The binder covered a largely hydrophobic surface on a DUF4412 domain-containing protein from Armatimonadota. There, strands bearing methionine, isoleucine and valine lay beside a loop rich in methionine and proline, a second loop carrying a phenylalanine, and a stretch of helix. The binder was a nanobody, with three binding loops called CDR1, CDR2 and CDR3. All structures and outcomes given here were predicted by a model and, although plausible, were not checked by experiment.

Target sequence: MRHFGALVAVFAATVALAGQSTFKFERKYVEGEKEAFKLTLSMESNFGSIDILMNQNAVVKKVYENGDADLETIISGMKVAMNGQEMPTPAQDVTMITKVSKSGAILSAGGMSGGSGMGMNLGFMRFATAGMDKPLTVGQTYDIDYKDPANPKQSVKGTVKLESITEGKAKLLSKLALVTTEGQPPMDVNMTTFVEVSSSKLIKLEGTASNVPGMEQLGTSTVQFAMAAAKS

Starting nanobody: EVQLVESGGGLVQPGRSLTLSCAASGFTISTYTMGWYRQAPGKQRELVAAIYDDDTFYIDSVRGRFTISRDNAKNSIYLQMNSLRPEDTALYYCARIDFDPASISISRYWGQGTQVTVSS

The predicted pose of the binder on its target:
């Protein structure tokens, strides 16, 4: 049940779209390959406006025979500003280990180090394709229905649309509902993602999230986020 | 076990000074951002000042009047409050502020608070 809603929409799309471009998300991971990103978050809180900047540096630690990969992501260089004034923050790195498919699905989320042990799973930013292993057609919307096999109470449901392909960049629009804690309202995410067609590498994404776990203590209803490729 | 104990609050006249103290145990303050929050009646709790290493943060309404400091040897932080105004009346809390990049959470290690009342 990993790649389902696309079946009906794909049939309708192929009939309707003469001359339409397609895009198949397929990441070709290479051991030792590095990708660097800048992550920004913005929110209104009981403490005023909060802006957060972080670096994310990913290294491909292992590539499996089927093309899946283990990624080690180090989040570092966190800067926090409140009402435009930088707050003092310690240097604190967090290591996240994930297994991902070549189609972009998160297959497992490993342990964390350097953090508190509680957290929002920022991995939702990789659900732009949600593990679809077929070509997407410009103009079509595909269903996402993912359940974590190791944690079946955690799920992602929603849609992704391939909005356009322009100058070798695929634009994807995602509307997601993430259930991370039983009995809690889902975290709602709206996200625009740009991906290089030739390599399936992320160029940038941006969006909003609401009902983010832990943000109630800040009085925050919505978190704005963006992530963009950066130099290593 | 993490504990934070605030002291030094009281009733003072406008224009006077107070020093708040916070003794921390169960962790080393020098490795965390430490701060003072306040909650006035009917208002939300707000960050007033924060310190890590030699860097400090103050909200605009207290800048130039309040000074946060720390003493690593005593594992304590302080808030020197000068030129106090009636609007500074609040319950003041010492806090350890954890900025977890993966979760964007504030770990809530609060003390019980110490009351500051500024009135004629």
């Amino acid at each position: 049940m990993r790649h389902f809603g696309a079946l009906v929409a794909v049939f309708a799309a192929t009939v309707a779209l003469a001359g339409q471009s397609t895009f198949k998300f397929e990441r070709k991971y290479v051991e030792g390959e590095k990708e660097a990103f800048k992550l920004t978050l913005s929110m209104e809180s009981n403490f005023g406006s909060i802006d957060i900047l972080m670096n994310q540096n990913a290294v491909v630690k292992k590539v499996y025979e089927n093309g899946d990969a283990d990624l080690e992501t180090i989040i570092s260089g966190m800067k926090v500003a409140m009402n435009g004034q930088e707050m003092p923050t310690p240097a604190q790195d967090v290591t996240m280990i994930t297994k991902v498919s070549k189609s972009g699905a998160i297959l497992s989320a490993g342990g964390m180090s350097g953090g508190s042990g509680m957290g929002m799973n920022l991995g939702f930013m990789r659900f732009a394709t949600a593990g679809m292993d077929k070509p997407l057609t410009v103009g079509q919307t595909y269903d996402i229905d993912y359940k974590d096999p190791a944690n079946p109470k955690q799920s992602v449901k929603g849609t992704v649309k391939l909005e356009s392909i322009t100058e070798g960049k695929a634009k994807l629009l995602s509307k997601l509902a993430l259930v991370t804690t039983e009995g809690q309202p889902p975290m709602d995410v709206n996200m625009t993602t740009f991906v290089e067609v030739s390599s399936s590498k992320l160029i940038k994404l941006e969006g909003t999230a609401s009902n983010v776990p832990g943000m109630e203590q800040l009085g925050t209803s919505t978190v704005q986020f963006a992530m963009a490729a950066a130099k290593s | 076990e993490v504990q934070l104990v605030e002291s030094g609050g009281g009733l003072v006249q406008p224009g006077r000074s107070l020093t708040l103290s916070c003794a921390a145990s169960g962790f080393t303050i020098s490795t965390y951002t430490m701060g003072w929050y306040r909650q006035a009646p009917g208002k939300q709790r707000e960050l007033v000042a924060a310190i890590y290493d030699d860097d400090t943060f103050y909200i605009d309404s207290v800048r130039g009047r309040f000074t946060i400091s720390r003493d690593n040897a005593k594992n304590s932080i302080y808030l020197q409050m000068n030129s106090l105004r009636p609007e500074d009346t609040a319950l003041y809390y010492c806090a350890r502020i954890d900025f977890d990049p993966a979760s964007i959470s504030i770990s809530r290690y609060w003390g019980q608070g110490t009351q500051v009342t500024v009135s004629s």

Residues were numbered sequentially along each chain, not by an antibody scheme. At the start, binder T33, A50, Y52 and F57 gathered around target P88 in the proline-rich loop. In CDR3, F99, P101 and I104 reached hydrophobic target residues including L41, M78, V80 and V94, while framework Y37 met target F47.

The first variant changed A to R at position 102 and I to A at position 104, and predicted affinity rose. In CDR3, A102 had only grazed the target, whereas the longer arginine lay against target V94. The shortened side chain at 104 kept target L41 but gave up M120. Arginine's hydrocarbon stem can cover a valine while its charge stays in water, although the two contributions could not be separated. Both substitutions were carried forward.

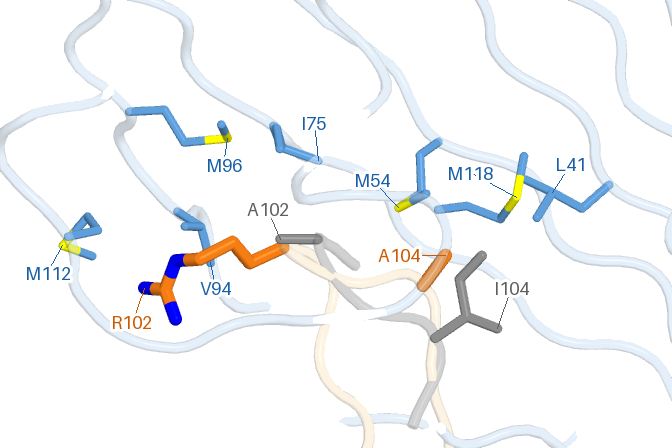
Binder A102R and I104A near target L41, M54 and V94, with old side chains gray, new ones orange and target residues blue. Dashes in these pictures mark polar contacts in a single prediction; a bond that most other predictions lack is treated as absent in the text.

Changing Y to I at position 52 and Y to H at position 58 was predicted to diminish binding relative to the best design so far. In CDR2, isoleucine still touched target P88, T89 and P90, and position 58 remained at the margin of target Q85. A flat ring may have suited the prolines better, but the contacts, which even grew elsewhere, did not explain the decline.

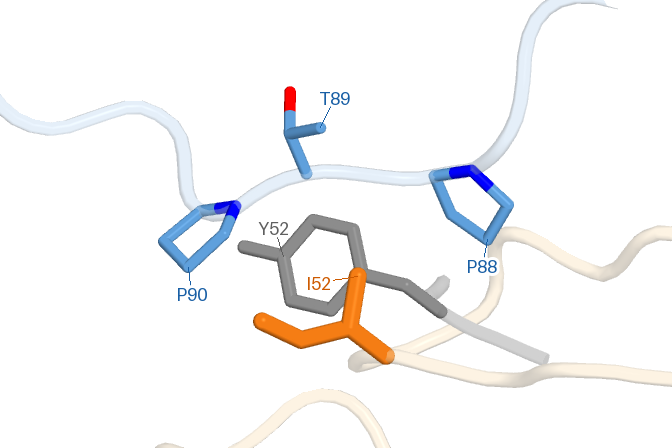
Binder Y52I beside target P88, T89 and P90.

With Y to L at position 32 and T to L at position 33, predicted affinity fell sharply. In CDR1, Y32 had merely brushed target P90, but T33 had rested on target P88 and hydrogen-bonded to its backbone. L33 lacked the hydroxyl and met target M87 instead. Binder F99 also lost target P90, and R63 its hydrogen bond to target Q85, suggesting that the fit along this loop had been disturbed.

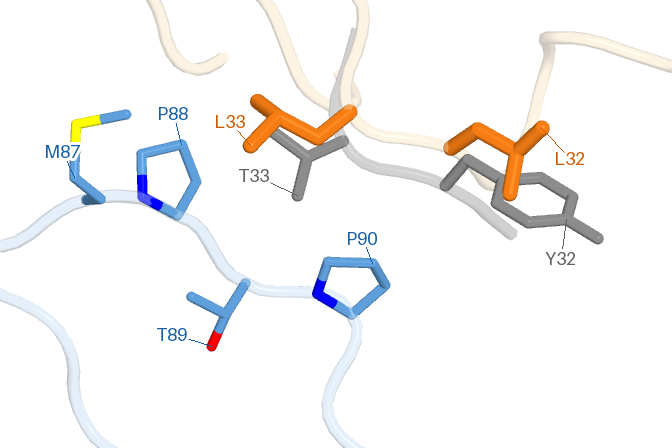
Binder Y32L and T33L near target M87, P88, T89 and P90.

A variant combining T to L at position 33 with R to K at position 102 was expected to be a much weaker binder. The old residues had held target P88 and V94, respectively. The model could not place this variant reliably, so its new contacts were unknown. The recurrence of L33 cast suspicion on it without clearing the lysine.

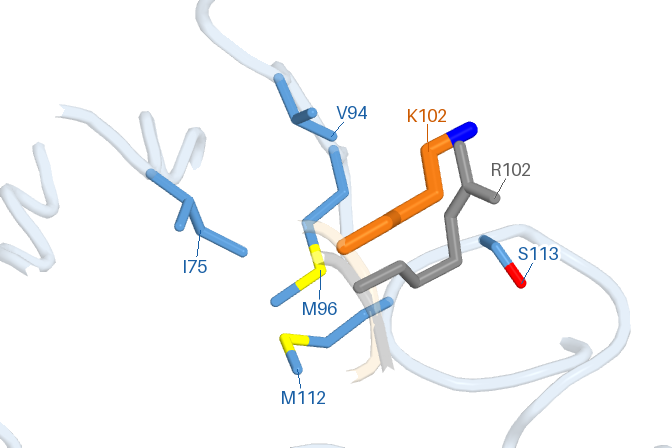
Binder R102K with target I75, V94 and M96.

Substituting D to L at position 55 and P to L at position 101 was predicted to be severely damaging. In CDR2, L55 largely lost the aspartate's contact with target P88. In CDR3, L101 kept target M78 and V94 and added M54 and I75. Since proline restricts the backbone, a less well organized loop may have outweighed the extra hydrophobic contact, although either substitution could have been responsible.

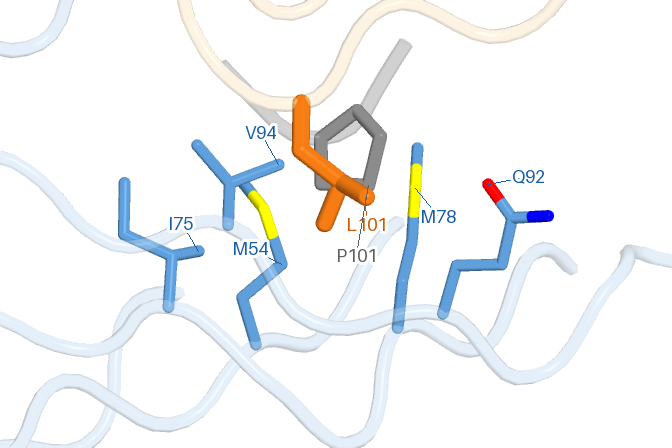
Binder P101L among target M54, I75, M78 and V94.

The next variant carried Y to V at position 32 and F to N at position 99, and predicted affinity dropped steeply. V32 made no lasting contact. Binder F99 had spanned target M78, V80, T89 and P90, whereas asparagine reached only the first two. A small polar amide was probably a poor replacement for a ring in this greasy patch, despite contacts gained elsewhere in CDR3.

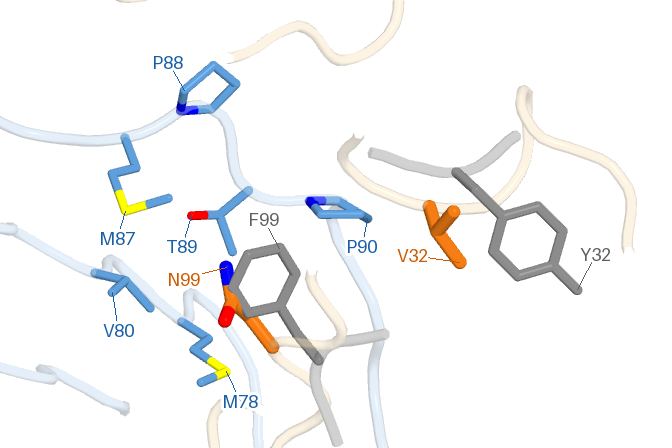
Binder Y32V and F99N with target M78, V80, T89 and P90.

A single substitution, R to F at position 108, was predicted to boost binding. This CDR3 arginine had only skimmed target F47, Q217 and L218. Phenylalanine settled against all three, and its backbone formed a hydrogen bond to Q217. An uncharged ring apparently suited the hydrophobic surface between the target's loop and helix. F108 joined R102 and A104 in the best design so far.

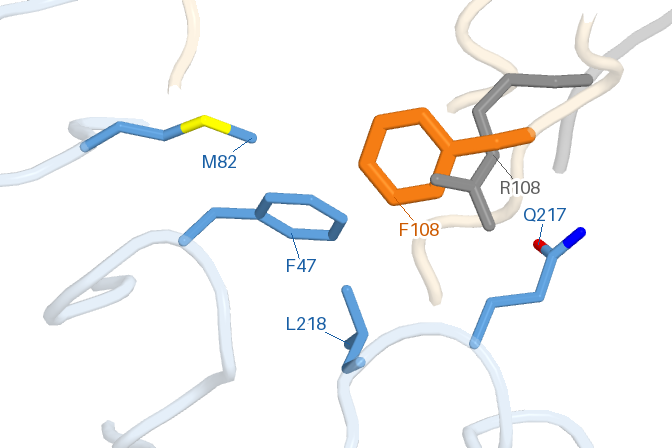
Binder R108F among target F47, M82, Q217 and L218.

Together, I to V at position 106 and F to Y at position 108 were predicted to be tolerated, with no clear gain. The shorter valine loosened CDR3's contact with target I50 and I52. Tyrosine preserved the packing against target F47 and L218 and the backbone hydrogen bond to Q217, suggesting that either ring could serve. Neither substitution was retained.

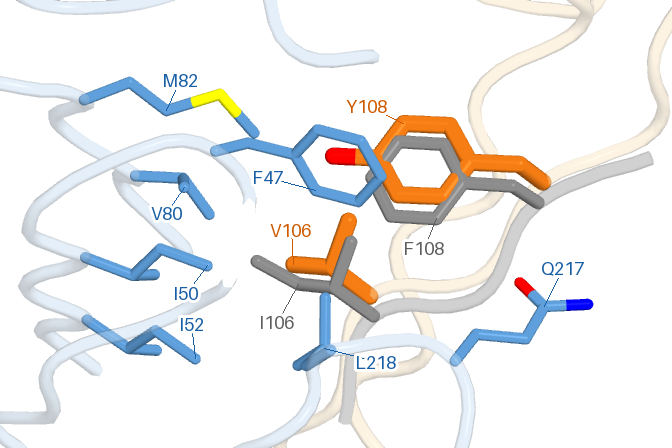
Binder I106V and F108Y near target F47, I50, I52, Q217 and L218.

Changing T to Y at position 33 and R to H at position 102 was predicted to diminish binding greatly. Y33 still hydrogen-bonded to the backbone of target P88, but binder A50 and Y52 lost that proline, as though the large ring had crowded them away. H102 kept target V94 and M96 but lacked arginine's hydrogen bond to the backbone of target T95. Both substitutions may have contributed.

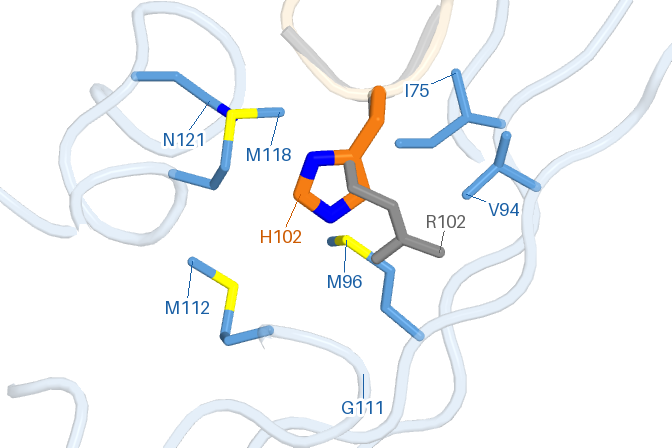
Binder R102H beside target V94, M96 and M112.

On its own, I to V at position 106 left predicted affinity about level. The side chain exchanged target I50 and I52 for V80, another aliphatic strand residue, which may have been an even trade. Contacts shifted elsewhere too, without evident net effect, and the best design so far kept its isoleucine.

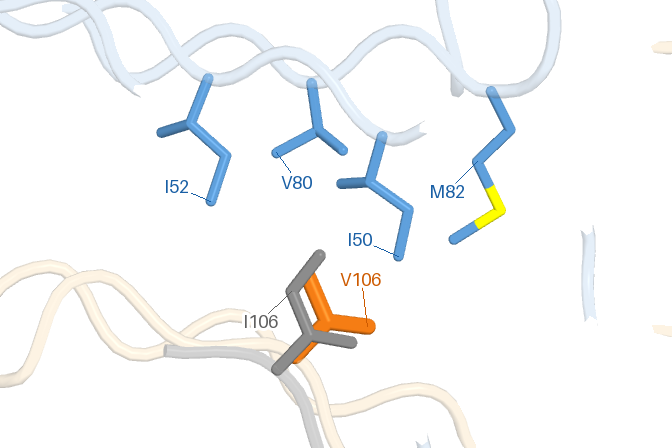
Binder I106V among target I50, I52, V80 and M82.

The variant with F to P at position 99 was expected to be a weaker binder. Proline retained target M78, V80 and T89 but did not reach P90, and binder L47 and D55 lost their contacts with the same target loop. As with asparagine, the smaller side chain seemed unable to cover the whole patch.

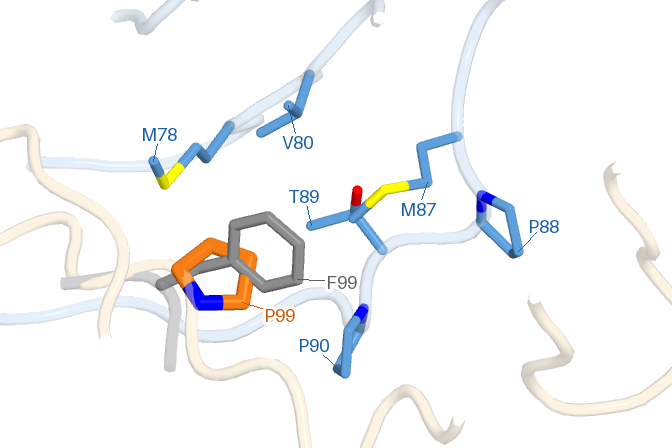
Binder F99P with target M78, V80, T89 and P90.

When D to L at position 55 was paired with I to Y at position 97, predicted affinity fell. The tyrosine brought CDR3 into closer contact with target M87, but L55 again drew away from target P88, and binder I106 lost target I50. Both variants containing L55 had thus fared poorly, which hinted at a preference for aspartate without isolating it.

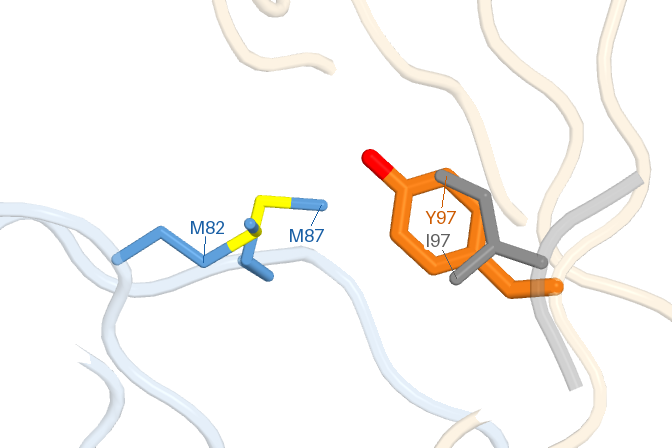
Binder I97Y beside target M82 and M87.

Substituting F to L at position 57 and I to V at position 106 was predicted to be advantageous. In CDR2, leucine kept target Q85 and P88 and added M87. V106 again moved to target V80, and binder F108 gained target M82, although binder Y37 and R63 lost contacts. Because the valine alone had been neutral, the gain probably came from leucine fitting the loop more closely, perhaps in concert with it. Both substitutions entered the best design so far.

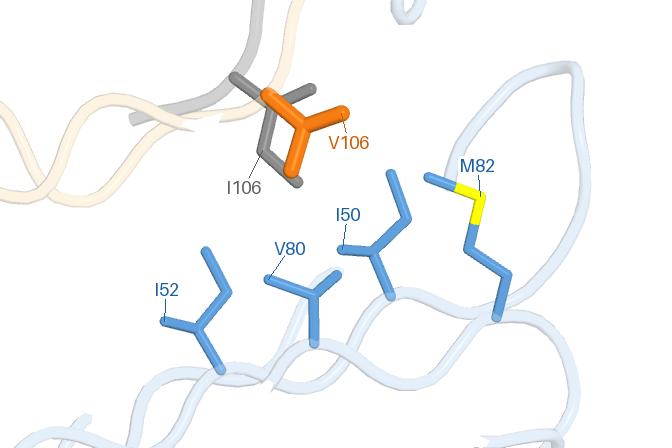
Binder I106V near target I50, I52, V80 and M82.

A change of R to L at position 102 made little difference to predicted binding and was not adopted. Leucine kept target V94, added M112 and made a backbone hydrogen bond to target N121. The additions brought no net benefit, but the result suggested that a positive charge was not essential here.

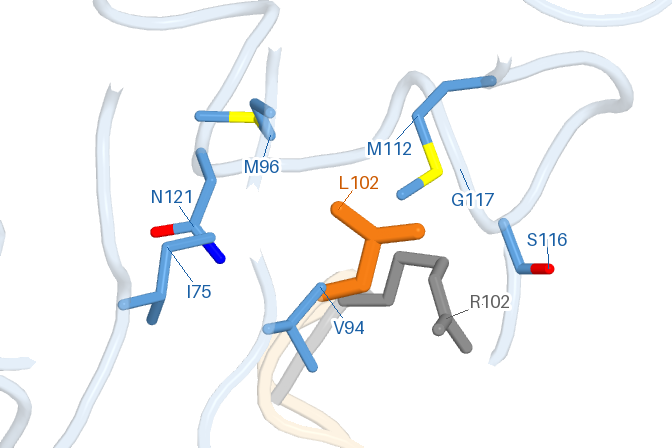
Binder R102L with target V94, M112 and N121.

The substitution F to Y at position 99 was predicted to be neutral. The ring still covered target M78, V80, T89 and P90, losing M87 while gaining a hydrogen bond to the backbone of P88. That bond may only have repaid the cost of removing a hydroxyl from water. Phenylalanine stayed.

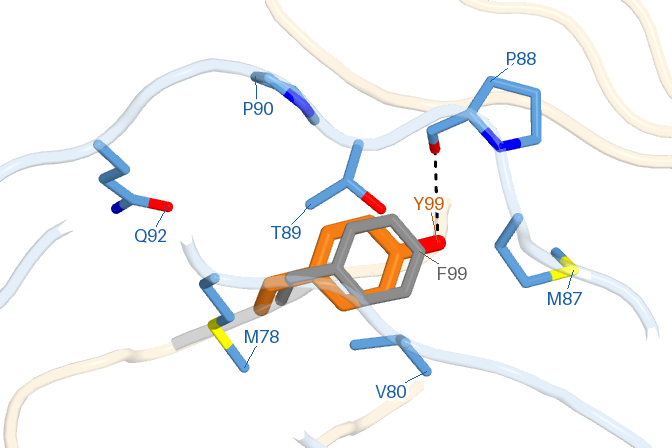
Binder F99Y among target M78, V80, M87, P88 and P90.

Combining T to V at position 33 with F to Y at position 99 also left predicted affinity essentially unchanged. Valine touched target P90 in place of P88 and lost threonine's hydrogen bond, while Y99 again bonded to the backbone of target P88. Valine's threonine-like size may have made it acceptable, or the tyrosine may have compensated. The pair was not carried forward.

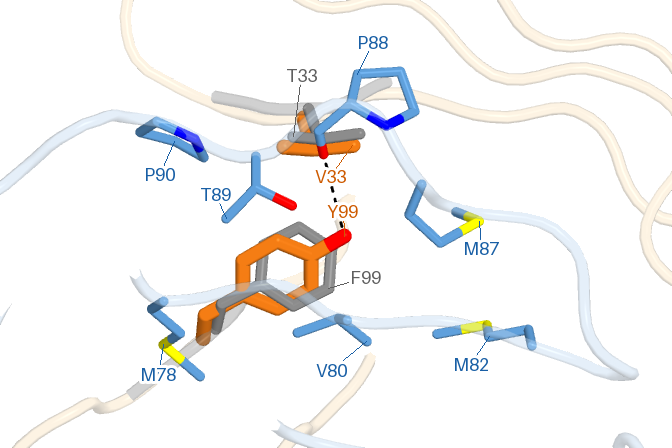
Binder T33V and F99Y near target M78, P88, T89 and P90.

A variant with F to Y at position 99 and V to Y at position 106 was expected to be a far weaker binder. Y106 kept target V80 and added I50 and L218, but the ring at 99 no longer reached target M87 or P90 and made no hydrogen bond to P88. Since Y99 alone had been tolerated, the likely cause was a residue at 106 too bulky or polar for the aliphatic surface beneath it.

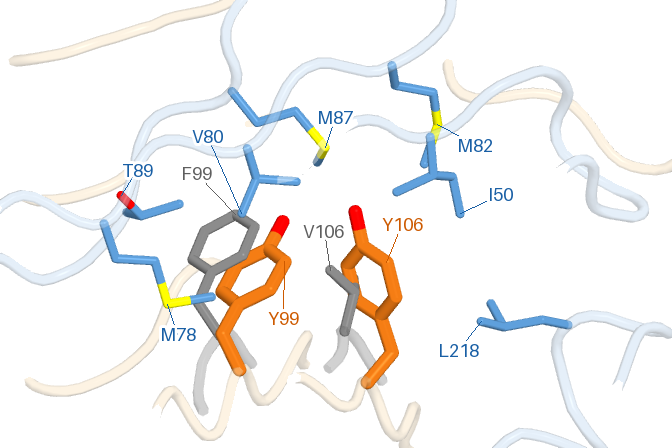
Binder F99Y and V106Y with target I50, M78, V80, T89 and L218.

The best design overall therefore carried L57, R102, A104, V106 and F108. It was expected to be a much stronger binder than the starting nanobody, and its interface was modelled with confidence.

Final nanobody: EVQLVESGGGLVQPGRSLTLSCAASGFTISTYTMGWYRQAPGKQRELVAAIYDDDTLYIDSVRGRFTISRDNAKNSIYLQMNSLRPEDTALYYCARIDFDPRSASVSFYWGQGTQVTVSS

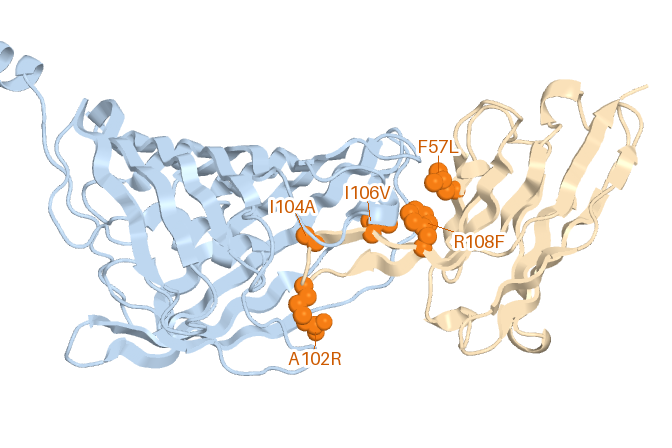
The final complex, with the target pale blue, the binder pale orange and side chains that differ from the start as orange spheres.

Taken together, the predictions favored a binder that enclosed target P88 and spread suitably sized hydrophobic side chains across the neighboring surface. Around that proline, they favored a small branched residue at binder position 33 and leucine at 57, with Y52 and D55 left in place. In CDR3, they favored phenylalanine or tyrosine at two sites: position 99, spanning target M78, V80 and P90, and position 108, against target F47 and L218. Between these rings, the preferred designs kept P101, accepted arginine or leucine at 102, and had alanine at 104 and valine or isoleucine at 106.

The substitutions to avoid, several of them seen only in pairs, were large residues at binder position 33, leucine at 55 or 101, small nonaromatic residues at 99 and tyrosine at 106. Added contacts did not by themselves raise predicted affinity, and they often failed to make up for a looser hold on the target's proline-rich loop.